# Editing an antibody against a HicA family toxin

The starting design is an antibody Fv whose loops sit across the strands and loops of a type II toxin-antitoxin system HicA family toxin from a Deltaproteobacteria bacterium.

Target: MNYTGKHLTKAALKLGYMIKEGGKHILVFDPTTGRLISIFPRGKIKKKGTLAAILKQLGVTEAELKNLI

Starting design: VH: QVQLQESGPGLVAPSQSLSITCTVSGFSLTNSDINWVRQPPGKGLEWLGMIEYKGKTYYNSALKSRLSISKDNSKSQVFLKMNSLHTDDTARYYCARYYLGGLDYWGQGTTLTVSS VL: DIVLTQSPASLSASVGETVTITCRASGNIRLSLAWYQQKQGKSPQLLVYYAEFLADGVPSRFSGSGSGTQYSLKINSLQPDDFGSYYCQHDYQYPSTFGGGTKLEIK

In silico complex, binder last:
């Protein structure tokens, strides 16, 4: 299944992160520290390596991601 | 309300050391990264260094041998120490909080003059 | 270290004009660029973070853009309150650095 920034945003919100949406990118922040957790495009995540990095940054496996979206 | 306020000696002779205190309120140092920035008169901004919320520090490459940043979370204070002062260190010194990709709150700054 | 080169160093403009200030990085900073406004005698104030996001309370006539090594701050319909100095900063890697600044003066 191809994941989009919308899927990742939904998961991030459920994990308690803060979201800021721009024209091309979505930023995910730790609301307590204000530190950047992840950045990803609004559209499809085309590369598996990019998805793997985002999931690591969010602190979830792909299985956990599927349960959050 | 988030506030930062710097306090320092004002005037120091060359070769002596500088110590400036940043006192914060409205947020906790246990969750916040604090940066130090200076501005010589009529000049631009120069990043000096920072302390992460967990205590790790990073410094300006050219000044690293003379700088030390530390903090006391319980007193809500961050400290900047600079050794071996030169007249070129004359500047306004700021502390600022990092949040969401930028320095969102700054102190009013304190002026250091290094002169005989 | 990553060097930020701002241009122009100074700029004269009239109220109501649109201006653009640029910031070029010596290496890819991957959107990790902030813009600050500093009025004479005051502390800097954050305008833009992560290249394109406006800080709270910043008017929508300010906009940031860019990617990689090229970034811009655009100010539409200049107001009297917009005159002052502007700085870009990256925090992509340590040490963080500022651009040399741009002084925006009333014509």
């Amino acid at each position: 299944m191809n994941y989009t920034g919308k899927h990742l945003t939904k998961a991030a919100l459920k994990l308690g992160y803060m979201i800021k949406e721009g024209g091309k990118h979505i930023l995910v922040f730790d609301p307590t520290t204000g530190r950047l957790i992840s950045i990803f495009p609004r559209g499809k995540i085309k590369k598996k390596g990019t998805l793997a990095a985002i999931l690591k940054q969010l602190g979830v496996t792909e299985a956990e991601l599927k349960n959050l979206i | 309300q988030v506030q930062l306020q710097e306090s320092g000696p004002g005037l120091v002779a060359p070769s002596q050391s500088l110590s400036i205190t940043c006192t914060v309120s409205g947020f906790s140092l246990t969750n916040s990264d604090i940066n130090w920035v200076r501005q010589p008169p009529g000049k631009g901004l120069e990043w000096l260094g920072m302390i992460e919320y967990k205590g790790k520090t990073y410094y300006n490459s050219a000044l690293k041998s003379r700088l030390s940043i530390s903090k006391d979370n319980s007193k809500s204070q961050v400290f900047l120490k600079m050794n071996s002062l030169h007249t070129d260190d004359t500047a306004r010194y700021y502390c600022a909080r990092y949040y969401l990709g930028g320095l969102d709150y700054w102190g009013q700054g304190t002026t250091l003059t290094v002169s005989s | 270290d990553i060097v930020l080169t701002q241009s122009p160093a100074s700029l004269s403009a009239s109220v109501g004009e649109t201006v653009t200030i640029t910031c070029r990085a010596s290496g890819n900073i991957r959107l990790s660029l902030a813009w600050y406004q500093q009025k004479q005698g005051k502390s800097p104030q954050l305008l833009v973070y992560y290249a394109e996001f406006l800080a709270d309370g910043v008017p929508s006539r300010f906009s940031g853009s860019g990617s990689g090594t090229q970034y811009s701050l655009k100010i539409n319909s200049l107001q009297p309150d917009d005159f002052g100095s502007y700085y870009c900063q990256h925090d992509y890697q340590y040490p963080s650095t500022f651009g040399g600044g741009t002084k925006l003066e009333i014509k």

All structures and outcomes here are computed predictions, not measurements. Binder residues carry H: (heavy chain) or L: (light chain) and are numbered sequentially along each chain. Target residues have no prefix.

H:D33 and H:E52 form salt bridges with R35, while H:N31, H:Y53 and H:Y99 line the same target loop. H:L100 rests on M18 and F29 and shares a backbone hydrogen bond with G34. L:Y50 and L:F53 cover the strands around L27, L:E52 hydrogen-bonds to the G23 backbone, and L:L31 touches H25.

Each mutant is built on, and compared with, the best design so far, called the template.

## 1. H:N31K, H:Y99F and L:L31R

Say whether these edits raise predicted binding. They don't; they lower it sharply.

H:K31 still touches T32, but H:F99 lacks the hydroxyl that bonded to the P31 backbone, and L:R31 only grazes H25, where leucine packed. New contacts elsewhere with H25 and K20 apparently fail to compensate. No single edit can be blamed.

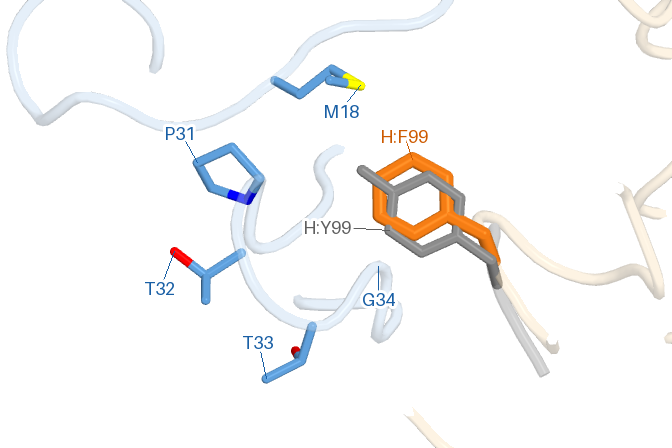
H:Y99F beside M18 and P31 to G34, with the old side chain gray, the new one orange and target residues blue. Each close-up shows one of several predicted models, with close polar atoms joined by dashes; a bond that most other predictions lack is treated as absent in the text.

## 2. H:S28P, H:Y99F and H:G101L

True or false: these edits boost predicted affinity. True, it goes up, and this mutant becomes the template.

In CDR-H3, H:G101 hardly reached the target, whereas H:L101 lies against F29 and L36. Covering these hydrophobic residues plausibly drives the gain, though the edit is not isolated. H:P28 makes no steady contact, and H:F99 again gives up the P31 bond. Elsewhere, L:Y50 reaches I39 and L:D56 pairs with K20, while H:E52 loses R35 and L:L31 leaves H25.

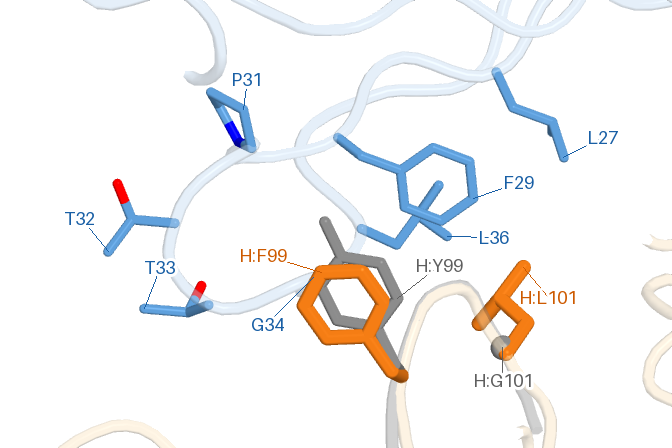
H:Y99F and H:G101L with target residues including F29, P31, G34 and L36.

## 3. L:Y50M

Should I expect L:Y50M to boost binding? No, expect a decline.

This CDR-L2 tyrosine spans L27 and I39. Methionine keeps L27 but loses I39, suggesting that a broad ring covers this hydrophobic patch better than a thin, flexible chain.

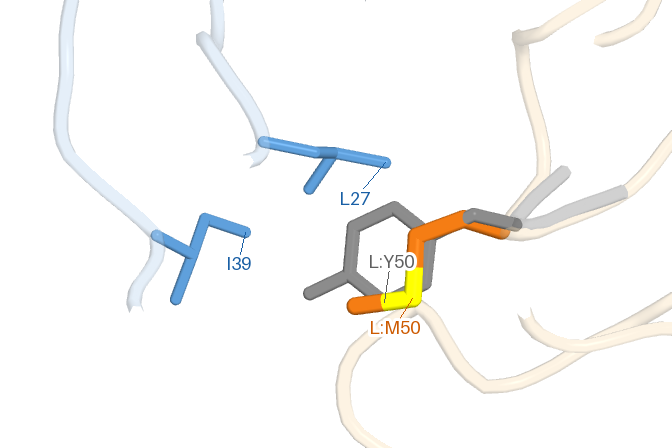
L:Y50M beside L27 and I39.

## 4. H:N31D and L:D56W

Say whether this pair raises modelled binding. It doesn't; it lowers it greatly.

In the template, H:N31 touches T33 and makes a backbone hydrogen bond to R35, while L:D56 pairs with K20. The mutant cannot be placed reliably, so its contacts are unknown. Tryptophan cannot form that salt bridge, which may contribute.

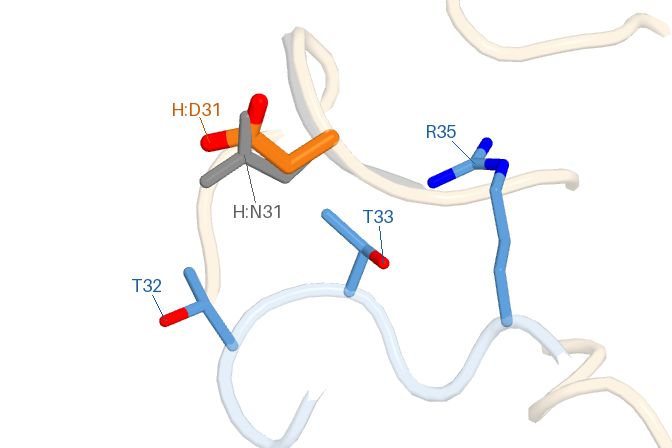
H:N31D near T32, T33 and R35, with the mutant laid onto the template's pose.

## 5. L:Y50P

True or false: L:Y50P boosts computed affinity. False; it falls steeply.

No dependable pose emerges. Proline removes the aromatic ring that covered L27 and I39, and its constrained backbone may also distort CDR-L2.

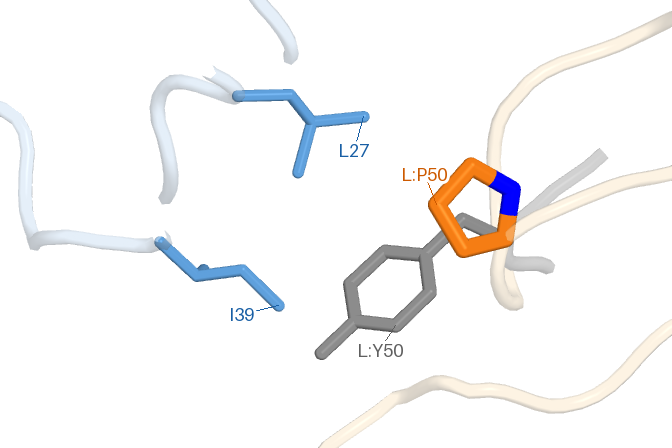
L:Y50P with L27 and I39.

## 6. H:Y53F

Should I expect H:Y53F to boost binding? No, expect little change, and the template stays.

Either ring lies against R35 from CDR-H2, so the tyrosine hydroxyl appears to add little.

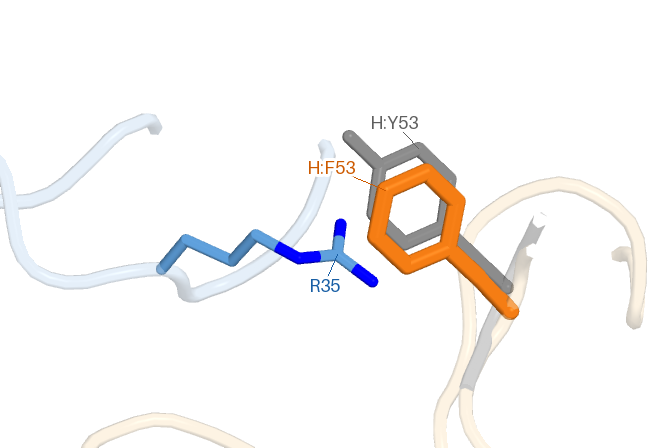
H:Y53F beside R35.

## 7. H:L101D

Say whether H:L101D raises predicted binding. It doesn't; it lowers it sharply.

Leucine sits against F29 and L36, but aspartate only brushes them. A short, charged side chain probably covers this greasy surface poorly and is costly to draw out of water. That supports a role for leucine in mutant 2's gain.

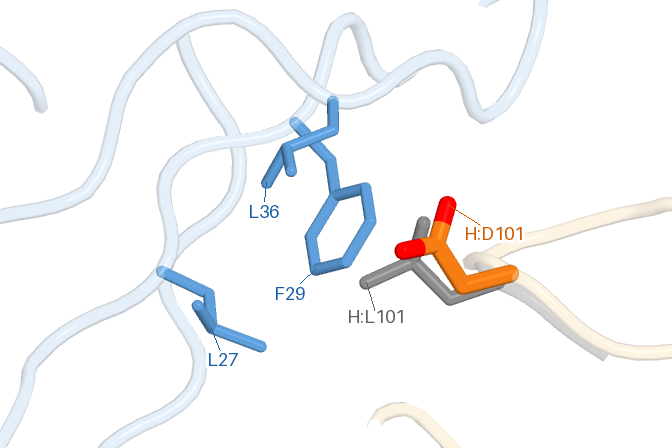
H:L101D near L27, F29 and L36.

## 8. L:E52R and L:D56E

True or false: this pair boosts modelled affinity. False; it goes down.

L:E52 touched G22 and accepted a hydrogen bond from the G23 backbone. Arginine's side chain cannot accept that bond and finds no lasting contact. L:E56 preserves the K20 salt bridge, making L:E52R the likelier cause.

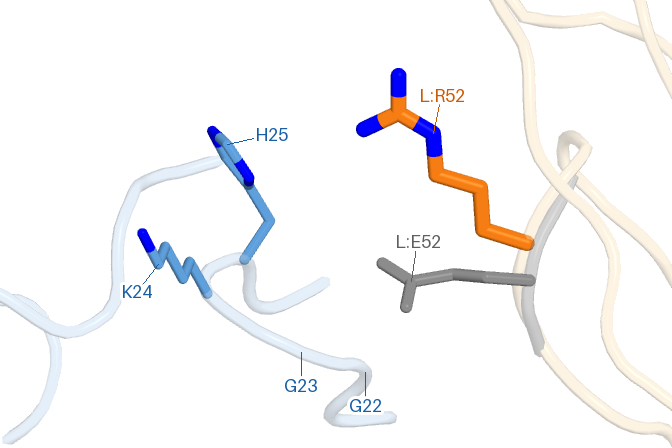
L:E52R beside the loop from G22 to H25.

## 9. L:Y49P and L:E52F

Should I expect these edits to boost binding? No, expect a large decline.

Framework residue L:Y49 lightly touched K20, L27 and F29, whereas proline has no steady contact. L:F52 rests on G22 and G23 without glutamate's hydrogen bond. L:Y50 also loses I39 and L:D56 loses K20, suggesting a wider disturbance of CDR-L2.

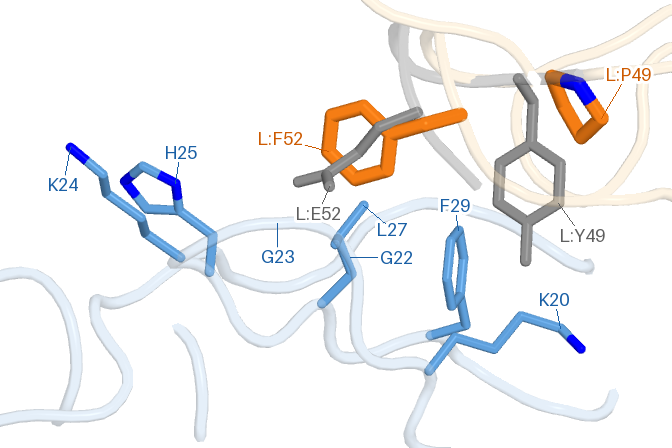
L:E52F and L:Y49P with K20, G22 to H25, L27 and F29.

## 10. H:L101V, L:Y50M and L:F53H

Say whether these edits raise computed binding. They don't; they lower it greatly.

The template's residues cover F29 and L36, L27 and I39, and the stretch from K20 to G22. The mutant's placement is too uncertain to read contacts from. Smaller or more polar replacements may loosen all these patches, and L:Y50M is already unfavorable alone.

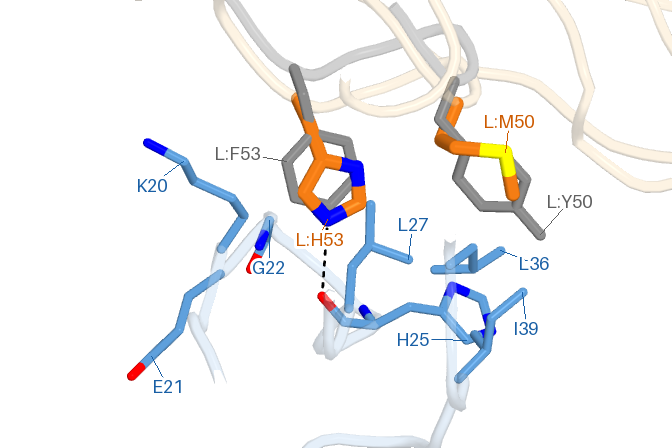
L:F53H and L:Y50M with target residues including K20 to G22, L27 and I39.

## 11. H:N31K

True or false: H:N31K alone boosts predicted affinity. True, it rises, and the edit joins the template.

In CDR-H1, lysine lies against T32, replacing asparagine's contact with T33 and backbone bond to R35. That exchange does not readily explain the gain. With H:N31K and H:Y99F now both carried forward, L:L31R becomes the main suspect in mutant 1, although the backgrounds differ.

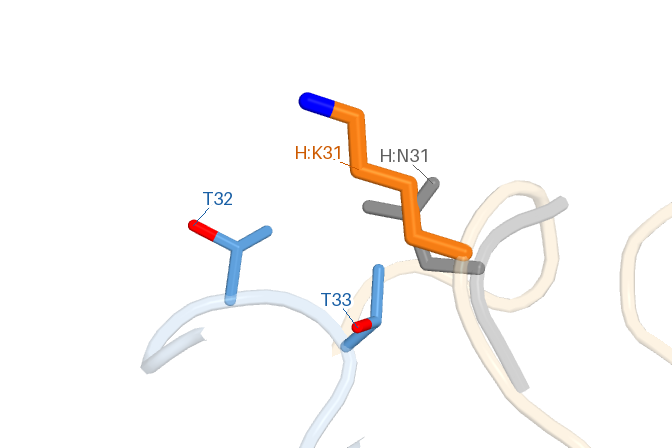
H:N31K beside T32 and T33.

## 12. L:S32F and L:Y92S

Should I expect this pair to boost binding? Yes, a boost is predicted, and both edits enter the template.

L:S32 had no steady contact, but phenylalanine reaches from CDR-L1 to L36, plausibly extending the hydrophobic cover that H:L101 provides. Neither L:Y92 nor L:S92 holds a target contact, although an indirect effect remains possible. The salt bridge between H:E52 and R35 also returns.

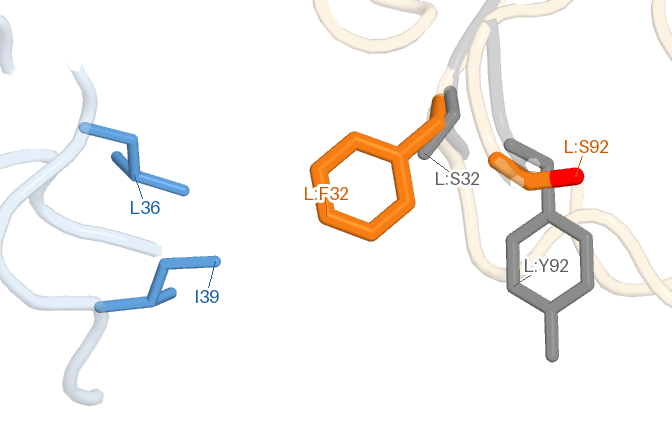
L:S32F and L:Y92S with L36 and I39.

## 13. H:Y53M, H:Y98H and L:F53E

Say whether these edits raise modelled binding. They don't; it drops steeply.

H:M53 retains T33 and R35, and H:H98 skims T33 as tyrosine did. The clearest change is L:F53E: a ring lying across K20, E21, G22 and L27 gives way to an acid that scarcely meets the target. Lost packing, perhaps with repulsion from E21, is the likely reason.

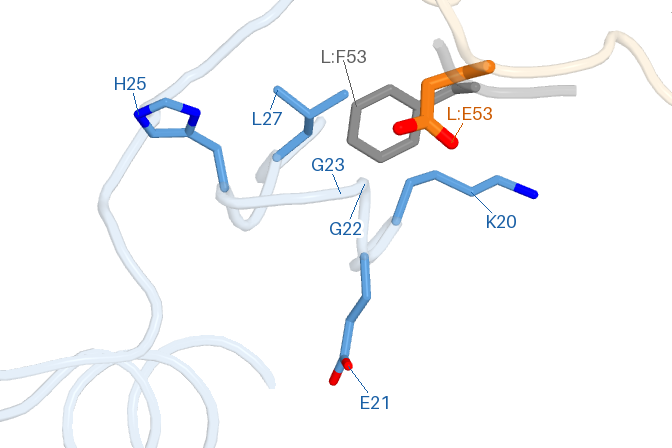
L:F53E near K20 to G23, H25 and L27.

## 14. H:F99I, L:E52I and L:F53L

True or false: these edits boost computed affinity. False; it falls a long way.

H:I99 keeps T33 and G34, and L:I52 settles on G22, which glutamate only brushes in this template. Of the ring's former contacts, L:L53 keeps just G22. The K20 salt bridge disappears, and I39 passes from L:Y50 to L:F32. Hydrophobicity alone may not replace the flat face of L:F53, though the edits are not separated.

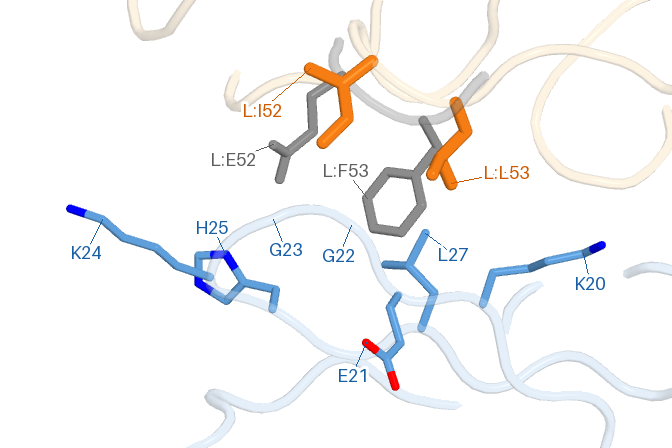
L:F53L and L:E52I beside K20 to H25 and L27.

## 15. H:L100M, L:Y50W and L:E52K

Should I expect these edits to boost binding? No, expect a steep decline.

H:M100 keeps M18, F29 and the backbone bond but loses its packing against G34. L:W50 adds H25 to tyrosine's contacts, and L:K52 stays marginal, as glutamate was. L:D56 loses K20. Extra bulk, or positive charge near K24, may be responsible, but the contacts leave the cause unclear.

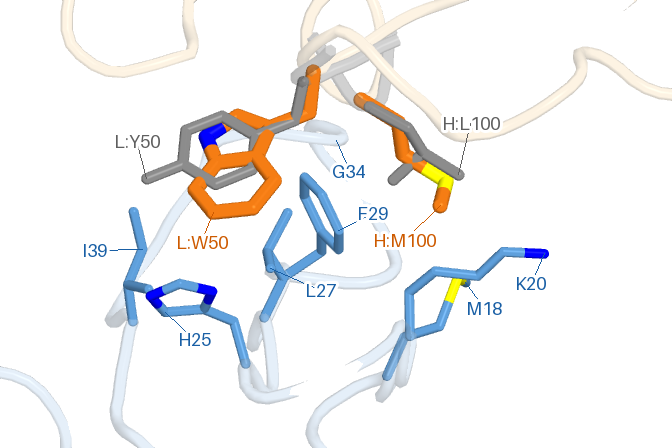
H:L100M and L:Y50W with target residues including M18, H25, L27, F29 and I39.

## 16. H:L100A and L:Q93R

Say whether this pair raises predicted binding. It doesn't; binding is about flat, and the template stays.

Alanine gives up packing with M18 and G34 but keeps F29 and the G34 backbone bond. H:F99 picks up M18, perhaps compensating, while H:E52 loses R35. L:R93, like glutamine, makes no steady contact. The backbone of H:L100 may matter more than its side chain's length.

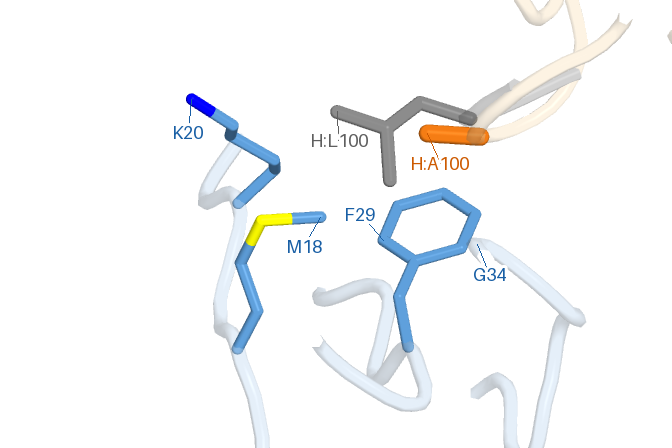
H:L100A near M18, K20, F29 and G34.

## The final design and what the target wants

The best design is mutant 12, which carries H:S28P, H:N31K, H:Y99F, H:G101L, L:S32F and L:Y92S. It is predicted to bind far better than the start, with a confidently modelled interface.

Final design: VH: QVQLQESGPGLVAPSQSLSITCTVSGFPLTKSDINWVRQPPGKGLEWLGMIEYKGKTYYNSALKSRLSISKDNSKSQVFLKMNSLHTDDTARYYCARYFLLGLDYWGQGTTLTVSS VL: DIVLTQSPASLSASVGETVTITCRASGNIRLFLAWYQQKQGKSPQLLVYYAEFLADGVPSRFSGSGSGTQYSLKINSLQPDDFGSYYCQHDSQYPSTFGGGTKLEIK

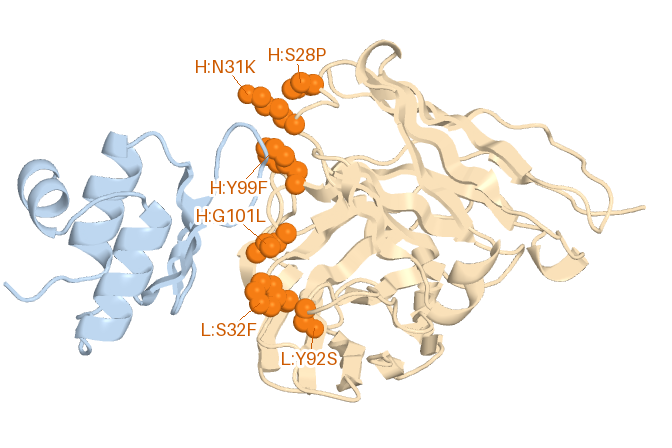
The final complex, with the target pale blue, the binder pale orange and side chains that differ from the start as orange spheres.

The predictions favor hydrophobic cover over L27, F29, L36 and I39. H:L101 and L:Y50 have the most direct support. The rings of L:F53, across K20 to G22, and L:F32, on L36, also look useful, though their evidence comes from combined edits.

Around this patch, the favored design places acids opposite basic residues: H:D33 and H:E52 at R35, and L:D56 at K20. It holds the loop from T32 to G34 with H:K31, H:F99 and the backbone of H:L100. There appears to be room for phenylalanine in place of H:Y53 and a smaller side chain at H:L100.

The predictions argue against an acid replacing H:L101 and against methionine or proline replacing L:Y50. Less directly, they disfavor substituting L:F53, removing the acid at L:D56, putting proline at L:Y49, or placing positive charge at L:L31 or L:E52.